Side-chain replacements in a nanobody directed at ribonuclease VapC

The target was the bacterial ribonuclease VapC: MIILDTNVVSALMAGGREPAVIDWLDALPRPSVWTTAITVLEVEFGLESMSAGRRHDLRRAAFGRLLKEILENRVLSFDAAAGRETAQLMAQRRRAGKPVDLRDAMIAGIARATRGTLATRNSRHFEASGIRIVNPWRGA

The starting nanobody (VHH), numbered sequentially along its chain, was: QVQLVESGGALVQPGGSLRLSCAASGFTSPISAMRWYRQAPGKEREWVAGMYVLISSISYEDSVKGRFTISRDDARNTVYLQMNSLKPEDTAVYYCNVYSGRNYWGQGTQVTVSS

Computed backbone of the complex, before any changes:
């Protein structure tokens, strides 16, 4: 199970400006590729914040096709198990005197609850979260 | 066998327009991406425009944005690059690139923008 973070989804929606991300994704088995409800929230918020127009319409269409055609609606929910993992991660970071980003903690909590690997550009944000991380921009 | 054939390269004056074509044939696996690259004399090959076919997402290198348009004819399995407001800096060999399980490259078509 590979879980796409918001920055990976955004790169795919940007028409392959970074071809390595597209090529990396297409080398994976499709059933293994997921995203999260938190990423859906972040992308939809970005779309709702855009001015009406062609650019908005194209990005919304790209997101819709990504969800339907690539992910086949494989979107992980933020459920009670994810909530418990998220609370543990947030408490650990607070005790360590580190900043707590709720959305990052929720994504990491989902990944822990499902034993998934997180694909992200921001691997440092998820260090010490006890999850496997891959960065599509760095290859291998 | 997979073939990519670029065409449409020519000599044009600054401010002119060209339309490049890349006819793709022999693919047995789905095409996921179609791209244009260019290589100027003495420079490395650079990405110009791309399409993630599976989600119809398109992007452009900043220096060509607003001047170049990538498009696709699904029925003919052909990708185009419409190049408007051409500048001498656009002089290069233009290459078609297709990803279908691996990268495939055409042989290129020469575009020269000169007075």
């Amino acid at each position: 199970m590979i879980i796409l973070d918001t920055n990976v989804v955004s790169a795919l929606m940007a028409g392959g400006r970074e071809p390595a991300v597209i090529d990396w994704l297409d080398a994976l088995p499709r059933p293994s590729v997921w995203t999260t409800a938190i990423t859906v929230l972040e992308v939809e918020f970005g779309l709702e914040s855009m001015s009406a127009g062609r650019r908005h319409d194209l990005r919304r269409a790209a997101f819709g096709r990504l969800l339907k055609e690539i992910l086949e609606n494989r979107v992980l929910s933020f459920d009670a198990a994810a909530g418990r993992e998220t609370a543990q991660l947030m408490a650990q970071r607070r005790r360590a005197g580190k900043p707590v980003d709720l959305r990052d903690a929720m994504i990491a909590g989902i990944a822990r609850a499902t034993r998934g690997t997180l694909a992200t550009r921001n691997s440092r944000h998820f260090e010490a979260s006890g999850i496997r991380i891959v960065n599509p921009w760095r290859g291998a | 066998q997979v073939q990519l054939v670029e065409s449409g390269g020519a000599l044009v004056q600054p401010g002119g327009s060209l339309r490049l074509s890349c006819a793709a044939s022999g693919f047995t696996s789905p095409i996921s991406a179609m791209r244009w690259y260019r290589q100027a004399p003495g420079k490395e090959r650079e990405w110009v425009a791309g399409m993630y076919v599976l989600i119809s997402s398109i992007s452009y290198e900043d220096s060509v944005k607003g001047r170049f348009t990538i498009s696709r004819d699904d029925a003919r399995n052909t990708v185009y690059l419409q190049m408007n407001s051409l500048k001498p800096e656009d002089t290069a060999v233009y290459y078609c690139n297709v990803y279908s399980g691996r990268n495939y490259w055409g042989q290129g078509t020469q575009v020269t923008v000169s007075s």

All structures and outcomes described here were computed rather than measured, and real binding may differ.

Design 1. Computationally, the binder carrying A33→P in CDR1 and Y52→R in CDR2 bound very unfavorably compared with the starting sequence. Binder A33 had only grazed target I22, while Y52 had rested against the hydrophobic side chains of target L12 and I22. No reliable binding geometry was found for the variant. Arginine may have brought a charge into a nonpolar site, and proline may have strained the backbone, but the two effects could not be separated. Both replacements were discarded.

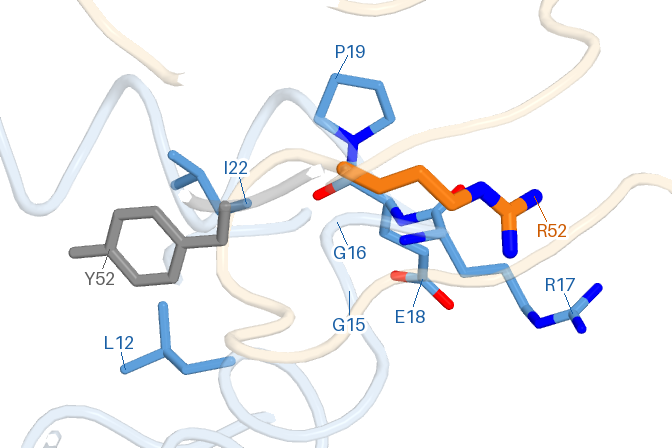
Y52→R laid onto the earlier pose near target L12, P19 and I22, with the old side chain in gray, the new one in orange and target residues in blue. Only one of the repeated predictions is pictured each time, with dashes for its possible hydrogen bonds; a bond that most other predictions lack is treated as absent in the text.

Design 2. The predicted interface after S32→G in CDR1 and Y52→F in CDR2 was much less stable than that of the parent sequence, the best design up to that point. Binder S32 had formed a hydrogen bond with target D26, and Y52 had packed against L12 and I22. Each replacement removed a hydroxyl group, and glycine probably also made CDR1 more flexible. The model could not place this binder with confidence, so the responsible change remained uncertain, and neither was kept.

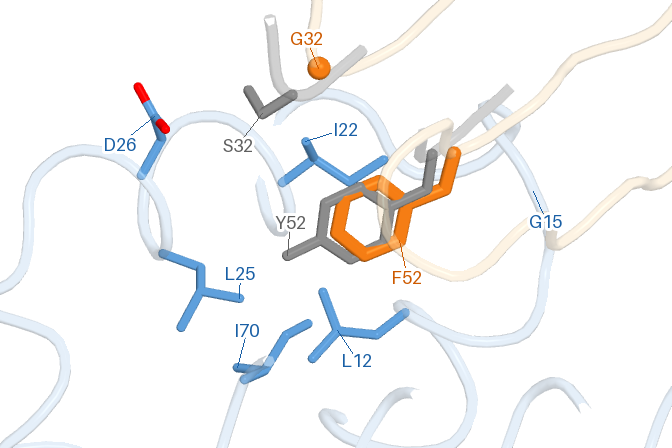
Y52→F and S32→G, shown with target L12, I22 and D26.

Design 3. Consider P30→R in CDR1 together with S56→N in CDR2. Relative to the parent sequence, the predicted affinity was raised. Binder P30 had made no consistent contact, whereas the long, positive arginine formed a salt bridge with target D26, despite lying near the like charge of the target's own R30. Binder N56 packed against target R65, which the serine had scarcely reached, and binder S57 gained a hydrogen bond to the backbone of target L12. Either replacement could have contributed, and both were carried into the new parent sequence.

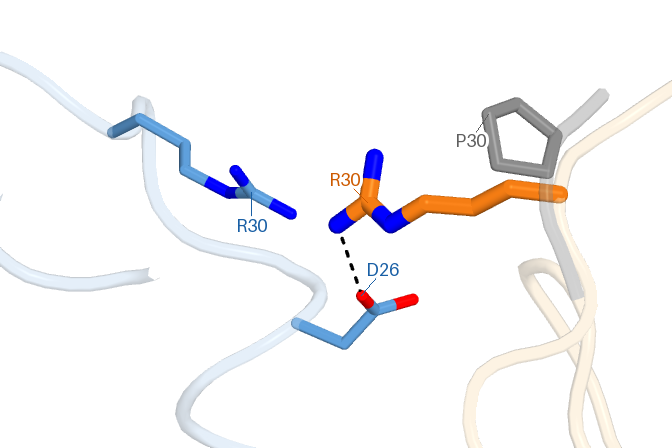
Binder P30→R beside target D26 and R30.

Design 4. According to the prediction, the Y52→N variant bound the target better than the parent sequence. The tyrosine in CDR2 had packed against target L12, G15 and I22. The smaller asparagine kept the contact with I22 and formed a hydrogen bond to the backbone of L12, suggesting that a compact polar group suited this site better than a ring.

The neighboring contacts shifted as well. Binder S32 exchanged its hydrogen bond with target D26 for one with D23 and came to rest against I22, while binder R30 added packing on D26. Binder R35 lost both its contact with target P19 and its salt bridge with D23. The variant became the parent sequence.

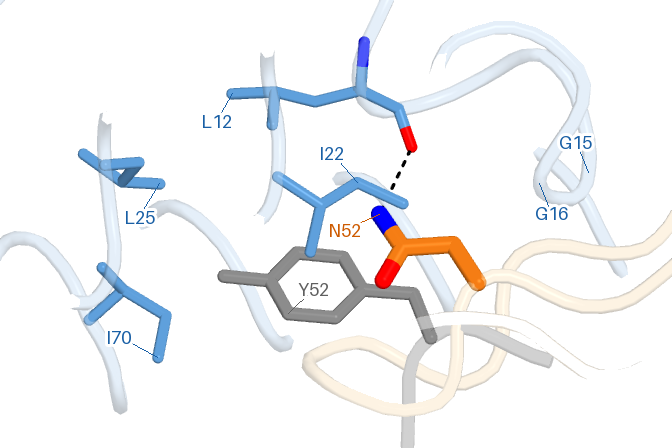
Y52→N among target L12, G15 and I22.

Design 5. The computed binding call for G50→H with L54→G, both in CDR2, was a large loss, and no dependable pose emerged. Binder L54 had covered a hydrophobic patch formed by target I22, L25 and I70, which glycine had no side chain to fill. Binder G50 had lightly touched target G15, where a histidine ring may have been too bulky. Either explanation was plausible, and the parent sequence was retained.

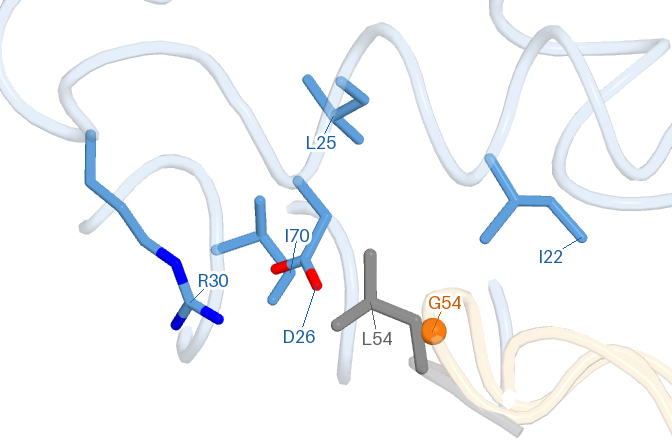
L54→G laid onto the earlier pose, with target I22, L25 and I70.

Design 6. Computationally, the binder carrying M51→Y and S59→V in CDR2 bound comparably to the parent sequence. Binder position 51 formed a backbone-to-backbone hydrogen bond with target G15 both before and after, which may explain why a different side chain was tolerated. V59 packed against target A14 and G15, which the serine had only brushed. Binder N52 also gained contact with G15, and I55 with target R65. These additions brought no clear predicted benefit, and the replacements were not carried forward.

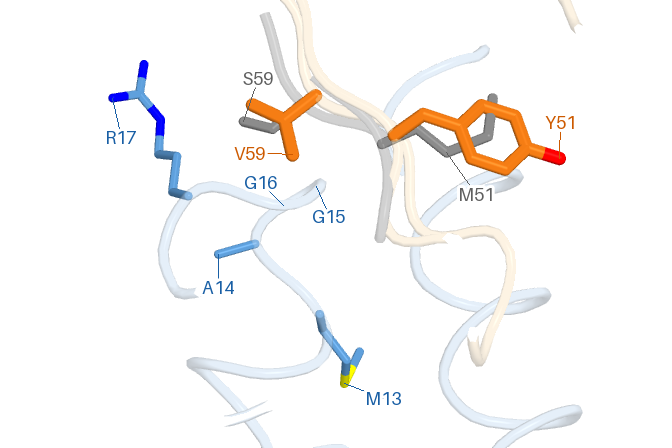
S59→V and M51→Y alongside target A14, G15 and G16.

Design 7. The modelled interface after S32→G in CDR1 and S57→T in CDR2 was far less stable, with no trustworthy pose. Binder S32 had packed on target I22 and hydrogen-bonded to D23, interactions that a glycine was poorly equipped to keep. Binder S57 had lain against target M13, forming hydrogen bonds to the backbone of M13 and G15. Threonine preserved the hydroxyl but added a methyl branch, perhaps too much for so close a fit. Both were dropped; S32→G had now appeared in two poorly scoring pairs without being tested alone.

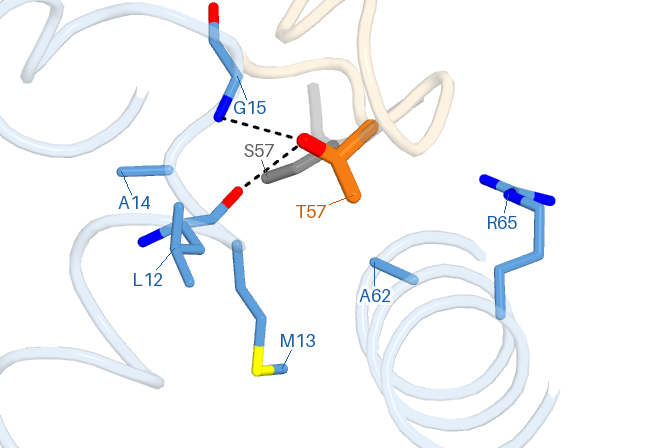
S57→T near target M13, A14 and G15.

Design 8. Consider R30→T in CDR1 with G50→S in CDR2. The predicted affinity was greatly lowered relative to the parent sequence. The short, neutral threonine hardly reached target D26, so the arginine's salt bridge was gone. Binder S50 packed against target G16, where the glycine had only skimmed G15, and binder I55 lost its contact with target M13. The missing salt bridge was a likely cause, although the serine might also have shifted CDR2. The parent sequence stood.

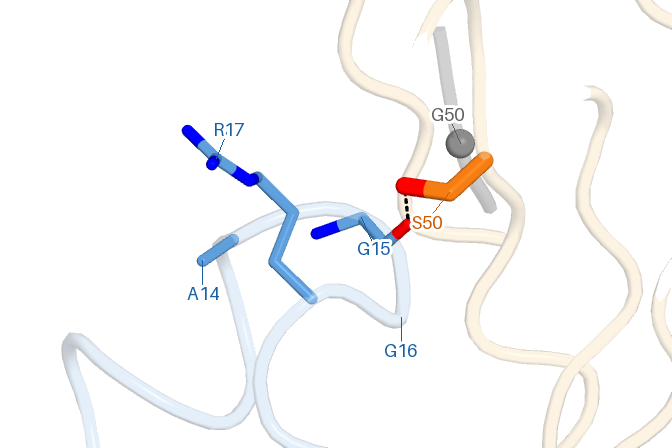
G50→S next to target G15 and G16.

Design 9. According to the prediction, the Y99→L variant, altered in CDR3, bound worse than the parent sequence. The tyrosine had packed against target P19 and D23, whereas leucine lay against I22, D23 and D26. Binder R35 regained contact with target P19, and I55 packed on R65. However, binder S32 lost its packing on I22 and its hydrogen bond to D23, and binder R30 lost its packing on D26. Leucine thus appeared to compete with CDR1 for the same stretch of target helix, and tyrosine was kept.

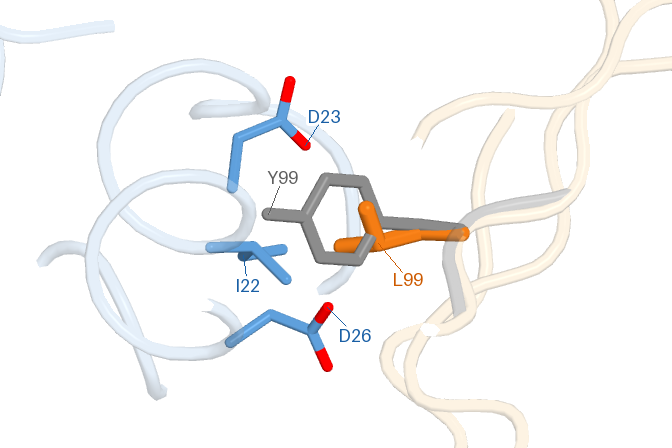
Y99→L with target I22, D23 and D26, the old binder laid onto the new pose.

Design 10. The predicted binding call for R30→E in CDR1 was a large loss. The arginine had packed against target D26 and formed a salt bridge with it, and the glutamate variant could not be confidently positioned. Although an acidic residue might in principle have paired with the target's R30, it would also have faced the negative charge of D26. This single replacement suggested that D26 was the more important neighbor, and the arginine stayed.

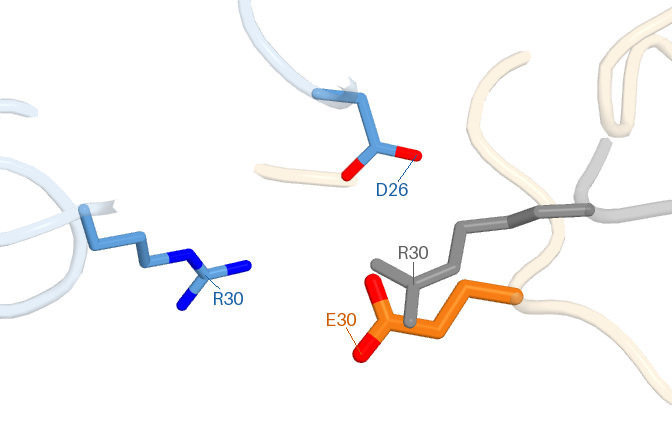
Binder R30→E, shown with target D26 and R30.

Design 11. Computationally, the binder carrying I55→M in CDR2 bound much less favorably than the parent sequence and had no well-defined pose. Binder I55 had nestled among target L12, M13, A62, L66 and I70, with its backbone hydrogen-bonded to R65. Methionine is also hydrophobic, but it is longer, unbranched and more flexible. The pocket therefore seemed to select for shape as well as nonpolar character, and the replacement was rejected.

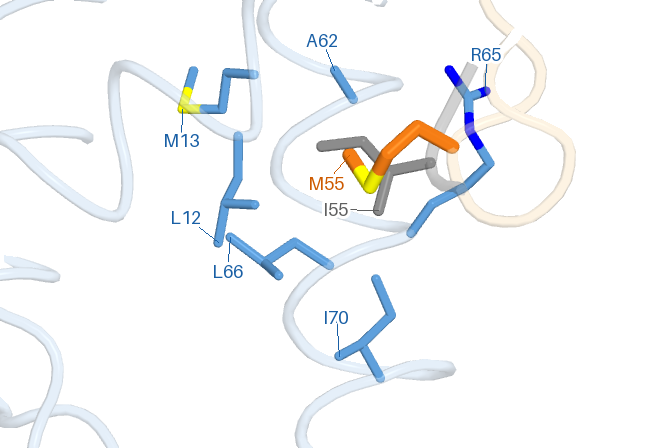
I55→M among target L12, M13, A62, R65, L66 and I70.

Design 12. The interface after S57→A and S59→M, both in CDR2, was predicted to be more stable. Binder A57 still packed against target M13 but gave up the serine's hydrogen bonds to the backbone of M13 and G15. Binder M59 packed on target A14, which the serine had touched only lightly. Elsewhere, binder N56 exchanged its packing on target R65 for a hydrogen bond through its own backbone, and framework Y60 gained contact with target L58. Binder I55 lost contact with M13, and Y99 with D23.

The hydroxyl at position 57 was evidently dispensable in this pair. Taken with the threonine in design 7, this hinted that small size mattered more there, though neither replacement was isolated. Both entered the parent sequence.

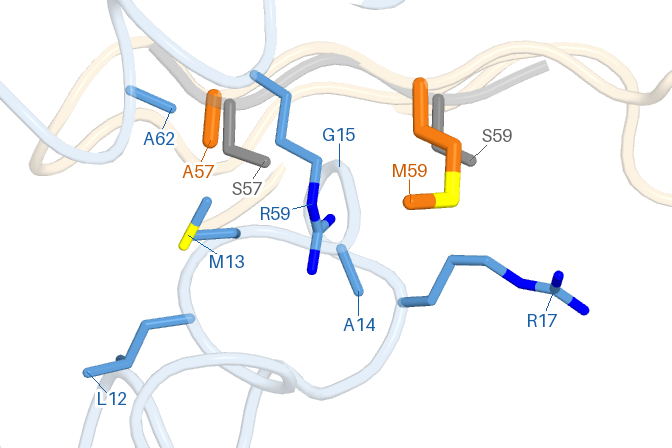
S57→A and S59→M near target M13, A14 and G15.

Design 13. Consider A33→I in CDR1 with G50→K in CDR2. The computed affinity fell sharply relative to the parent sequence, and the binder found no convincing placement. Binder A33 had packed against target G16, and G50 had just met G15. Both replacements put large side chains opposite a glycine-rich target loop, so crowding at one or both positions was a reasonable inference. Neither was retained.

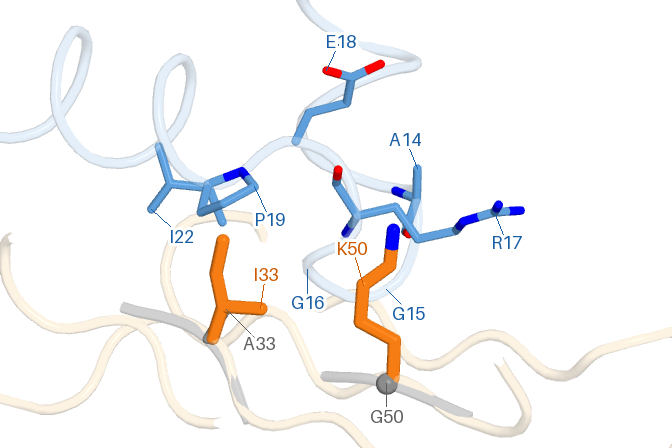
A33→I and G50→K laid onto the earlier pose, beside target G15, G16 and R17.

Design 14. According to the prediction, the I55→T variant bound far worse than the parent sequence. In CDR2, the isoleucine had packed against target A62, L66 and I70. Threonine kept only L66 of these, although it preserved the backbone hydrogen bond to R65 and added a hydrogen bond to the backbone of target L12. Binder N56 also regained packing on R65. The new polar bond apparently could not repay the lost hydrophobic contact. Together with the methionine result, this indicated that both branching and nonpolar bulk mattered, and isoleucine was kept.

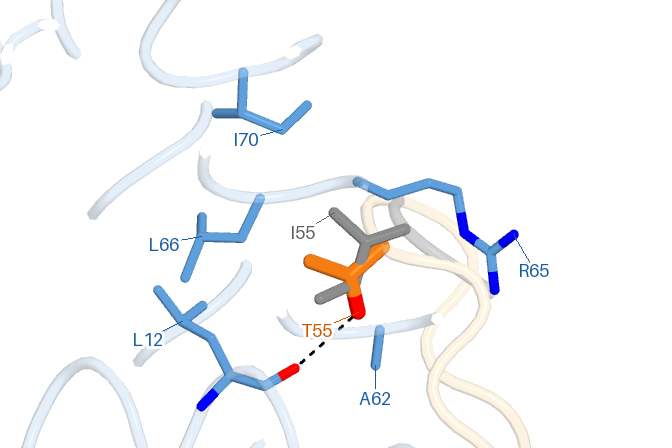
I55→T with target L12, A62, R65, L66 and I70.

Design 15. The modelled binding call for N52→D in CDR2 was a large loss, with no credible pose. The asparagine had hydrogen-bonded to the backbone of target L12 and packed on I22. Aspartate has nearly the same shape, but it is negatively charged and lacks the amide's hydrogen bond donor. It probably could not satisfy a backbone carbonyl, and its charge would have been costly to bury beside I22. The parent sequence was unchanged.

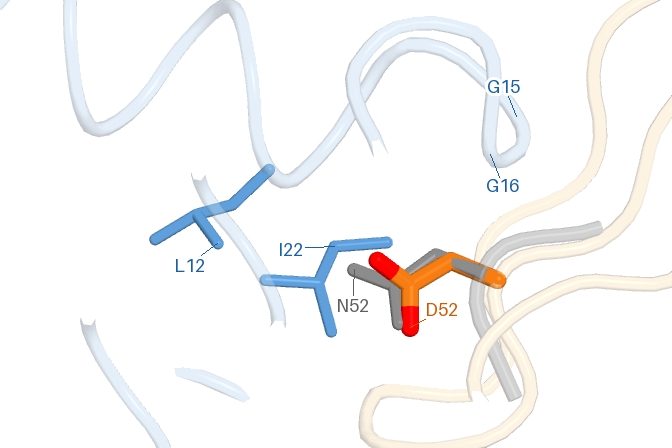
N52→D laid onto the earlier pose, near target L12 and I22.

Design 16. Computationally, the binder carrying N52→D and M59→S in CDR2 bound very unfavorably compared with the parent sequence, and its position was again uncertain. Besides disturbing the contacts of binder N52 with target L12 and I22, this design removed the methionine that had packed on target A14. Since N52→D alone had produced a large predicted loss, the result said little about position 59. Both replacements were set aside.

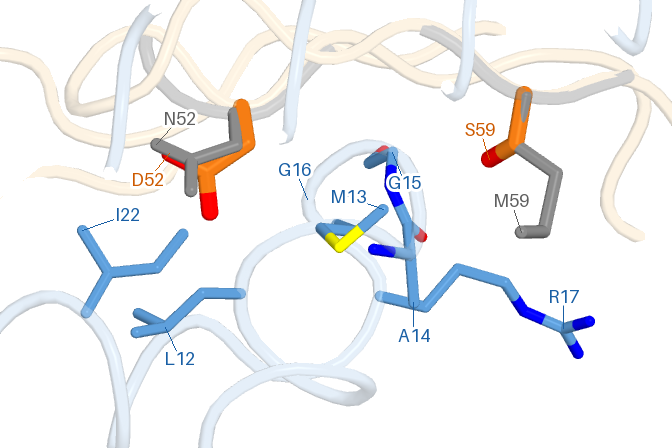
N52→D and M59→S laid onto the earlier pose, with target L12, A14 and I22.

Design 17. The predicted interface after R30→A in CDR1 and Y99→I in CDR3 was much less stable, and no pose could be assigned with confidence. Alanine could not reproduce the salt bridge between binder R30 and target D26, while isoleucine replaced the ring that had rested on target P19. Earlier single replacements at each position had lowered predicted binding, so both may have contributed here. Neither was adopted.

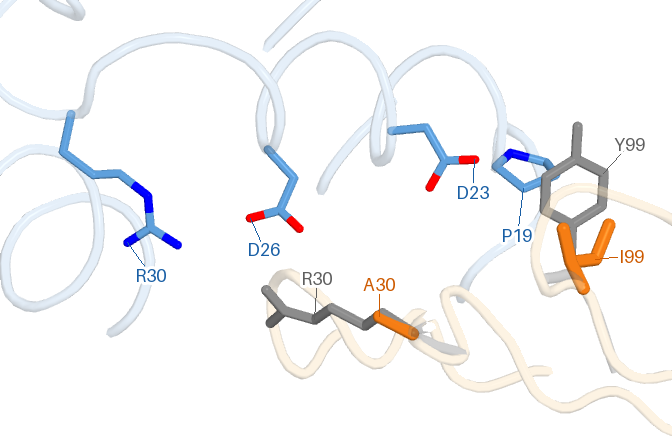
Binder Y99→I and R30→A laid onto the earlier pose, with target P19, D23, D26 and R30.

The best sequence overall was that of design 12, which carried P30→R, Y52→N, S56→N, S57→A and S59→M. It was predicted to bind far better than the starting nanobody, with a confidently modelled interface: QVQLVESGGALVQPGGSLRLSCAASGFTSRISAMRWYRQAPGKEREWVAGMNVLINAIMYEDSVKGRFTISRDDARNTVYLQMNSLKPEDTAVYYCNVYSGRNYWGQGTQVTVSS

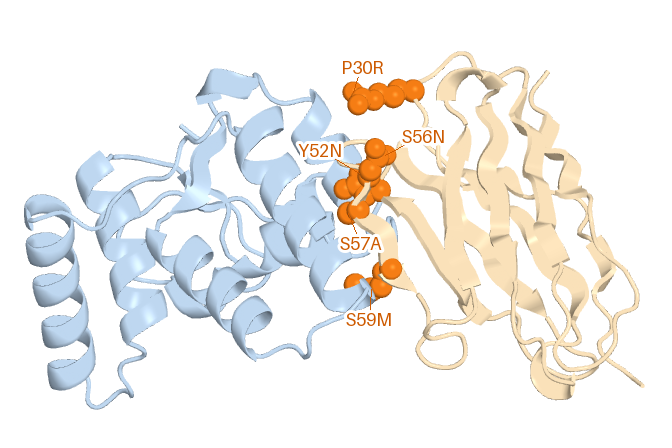
The final complex, with the target in pale blue, the binder in pale orange and the side chains that differ from the start as orange spheres.

The predictions favored a binder whose CDR2 carried much of the interface. Single replacements gave the clearest evidence for a branched, hydrophobic isoleucine at binder position 55, against target A62, L66 and I70, and for a compact, neutral hydrogen bond donor at position 52, facing the backbone of target L12. They also favored a long, positive side chain at binder position 30 in CDR1, paired with target D26, and tyrosine over leucine at position 99 in CDR3, beside target P19.

Evidence from paired replacements was less certain. It favored leucine at binder position 54 on the patch of target I22, L25 and I70, serine at 32 near target D23, and small residues at 33, 50 and 57 along the target segment from M13 to G16. Binder N56 and M59 belonged to favorable pairs, while position 51, which bound through its backbone, appeared tolerant. Framework contacts completed the final model, including binder W47 on target R17, Y60 on R54 and L58, and a salt bridge from D62 to R55, but these positions were never varied.

The predictions argued against negative charge at binder positions 30 and 52, against a longer unbranched or a smaller polar side chain at 55, and, more tentatively, against added bulk opposite the target's glycine-rich loop.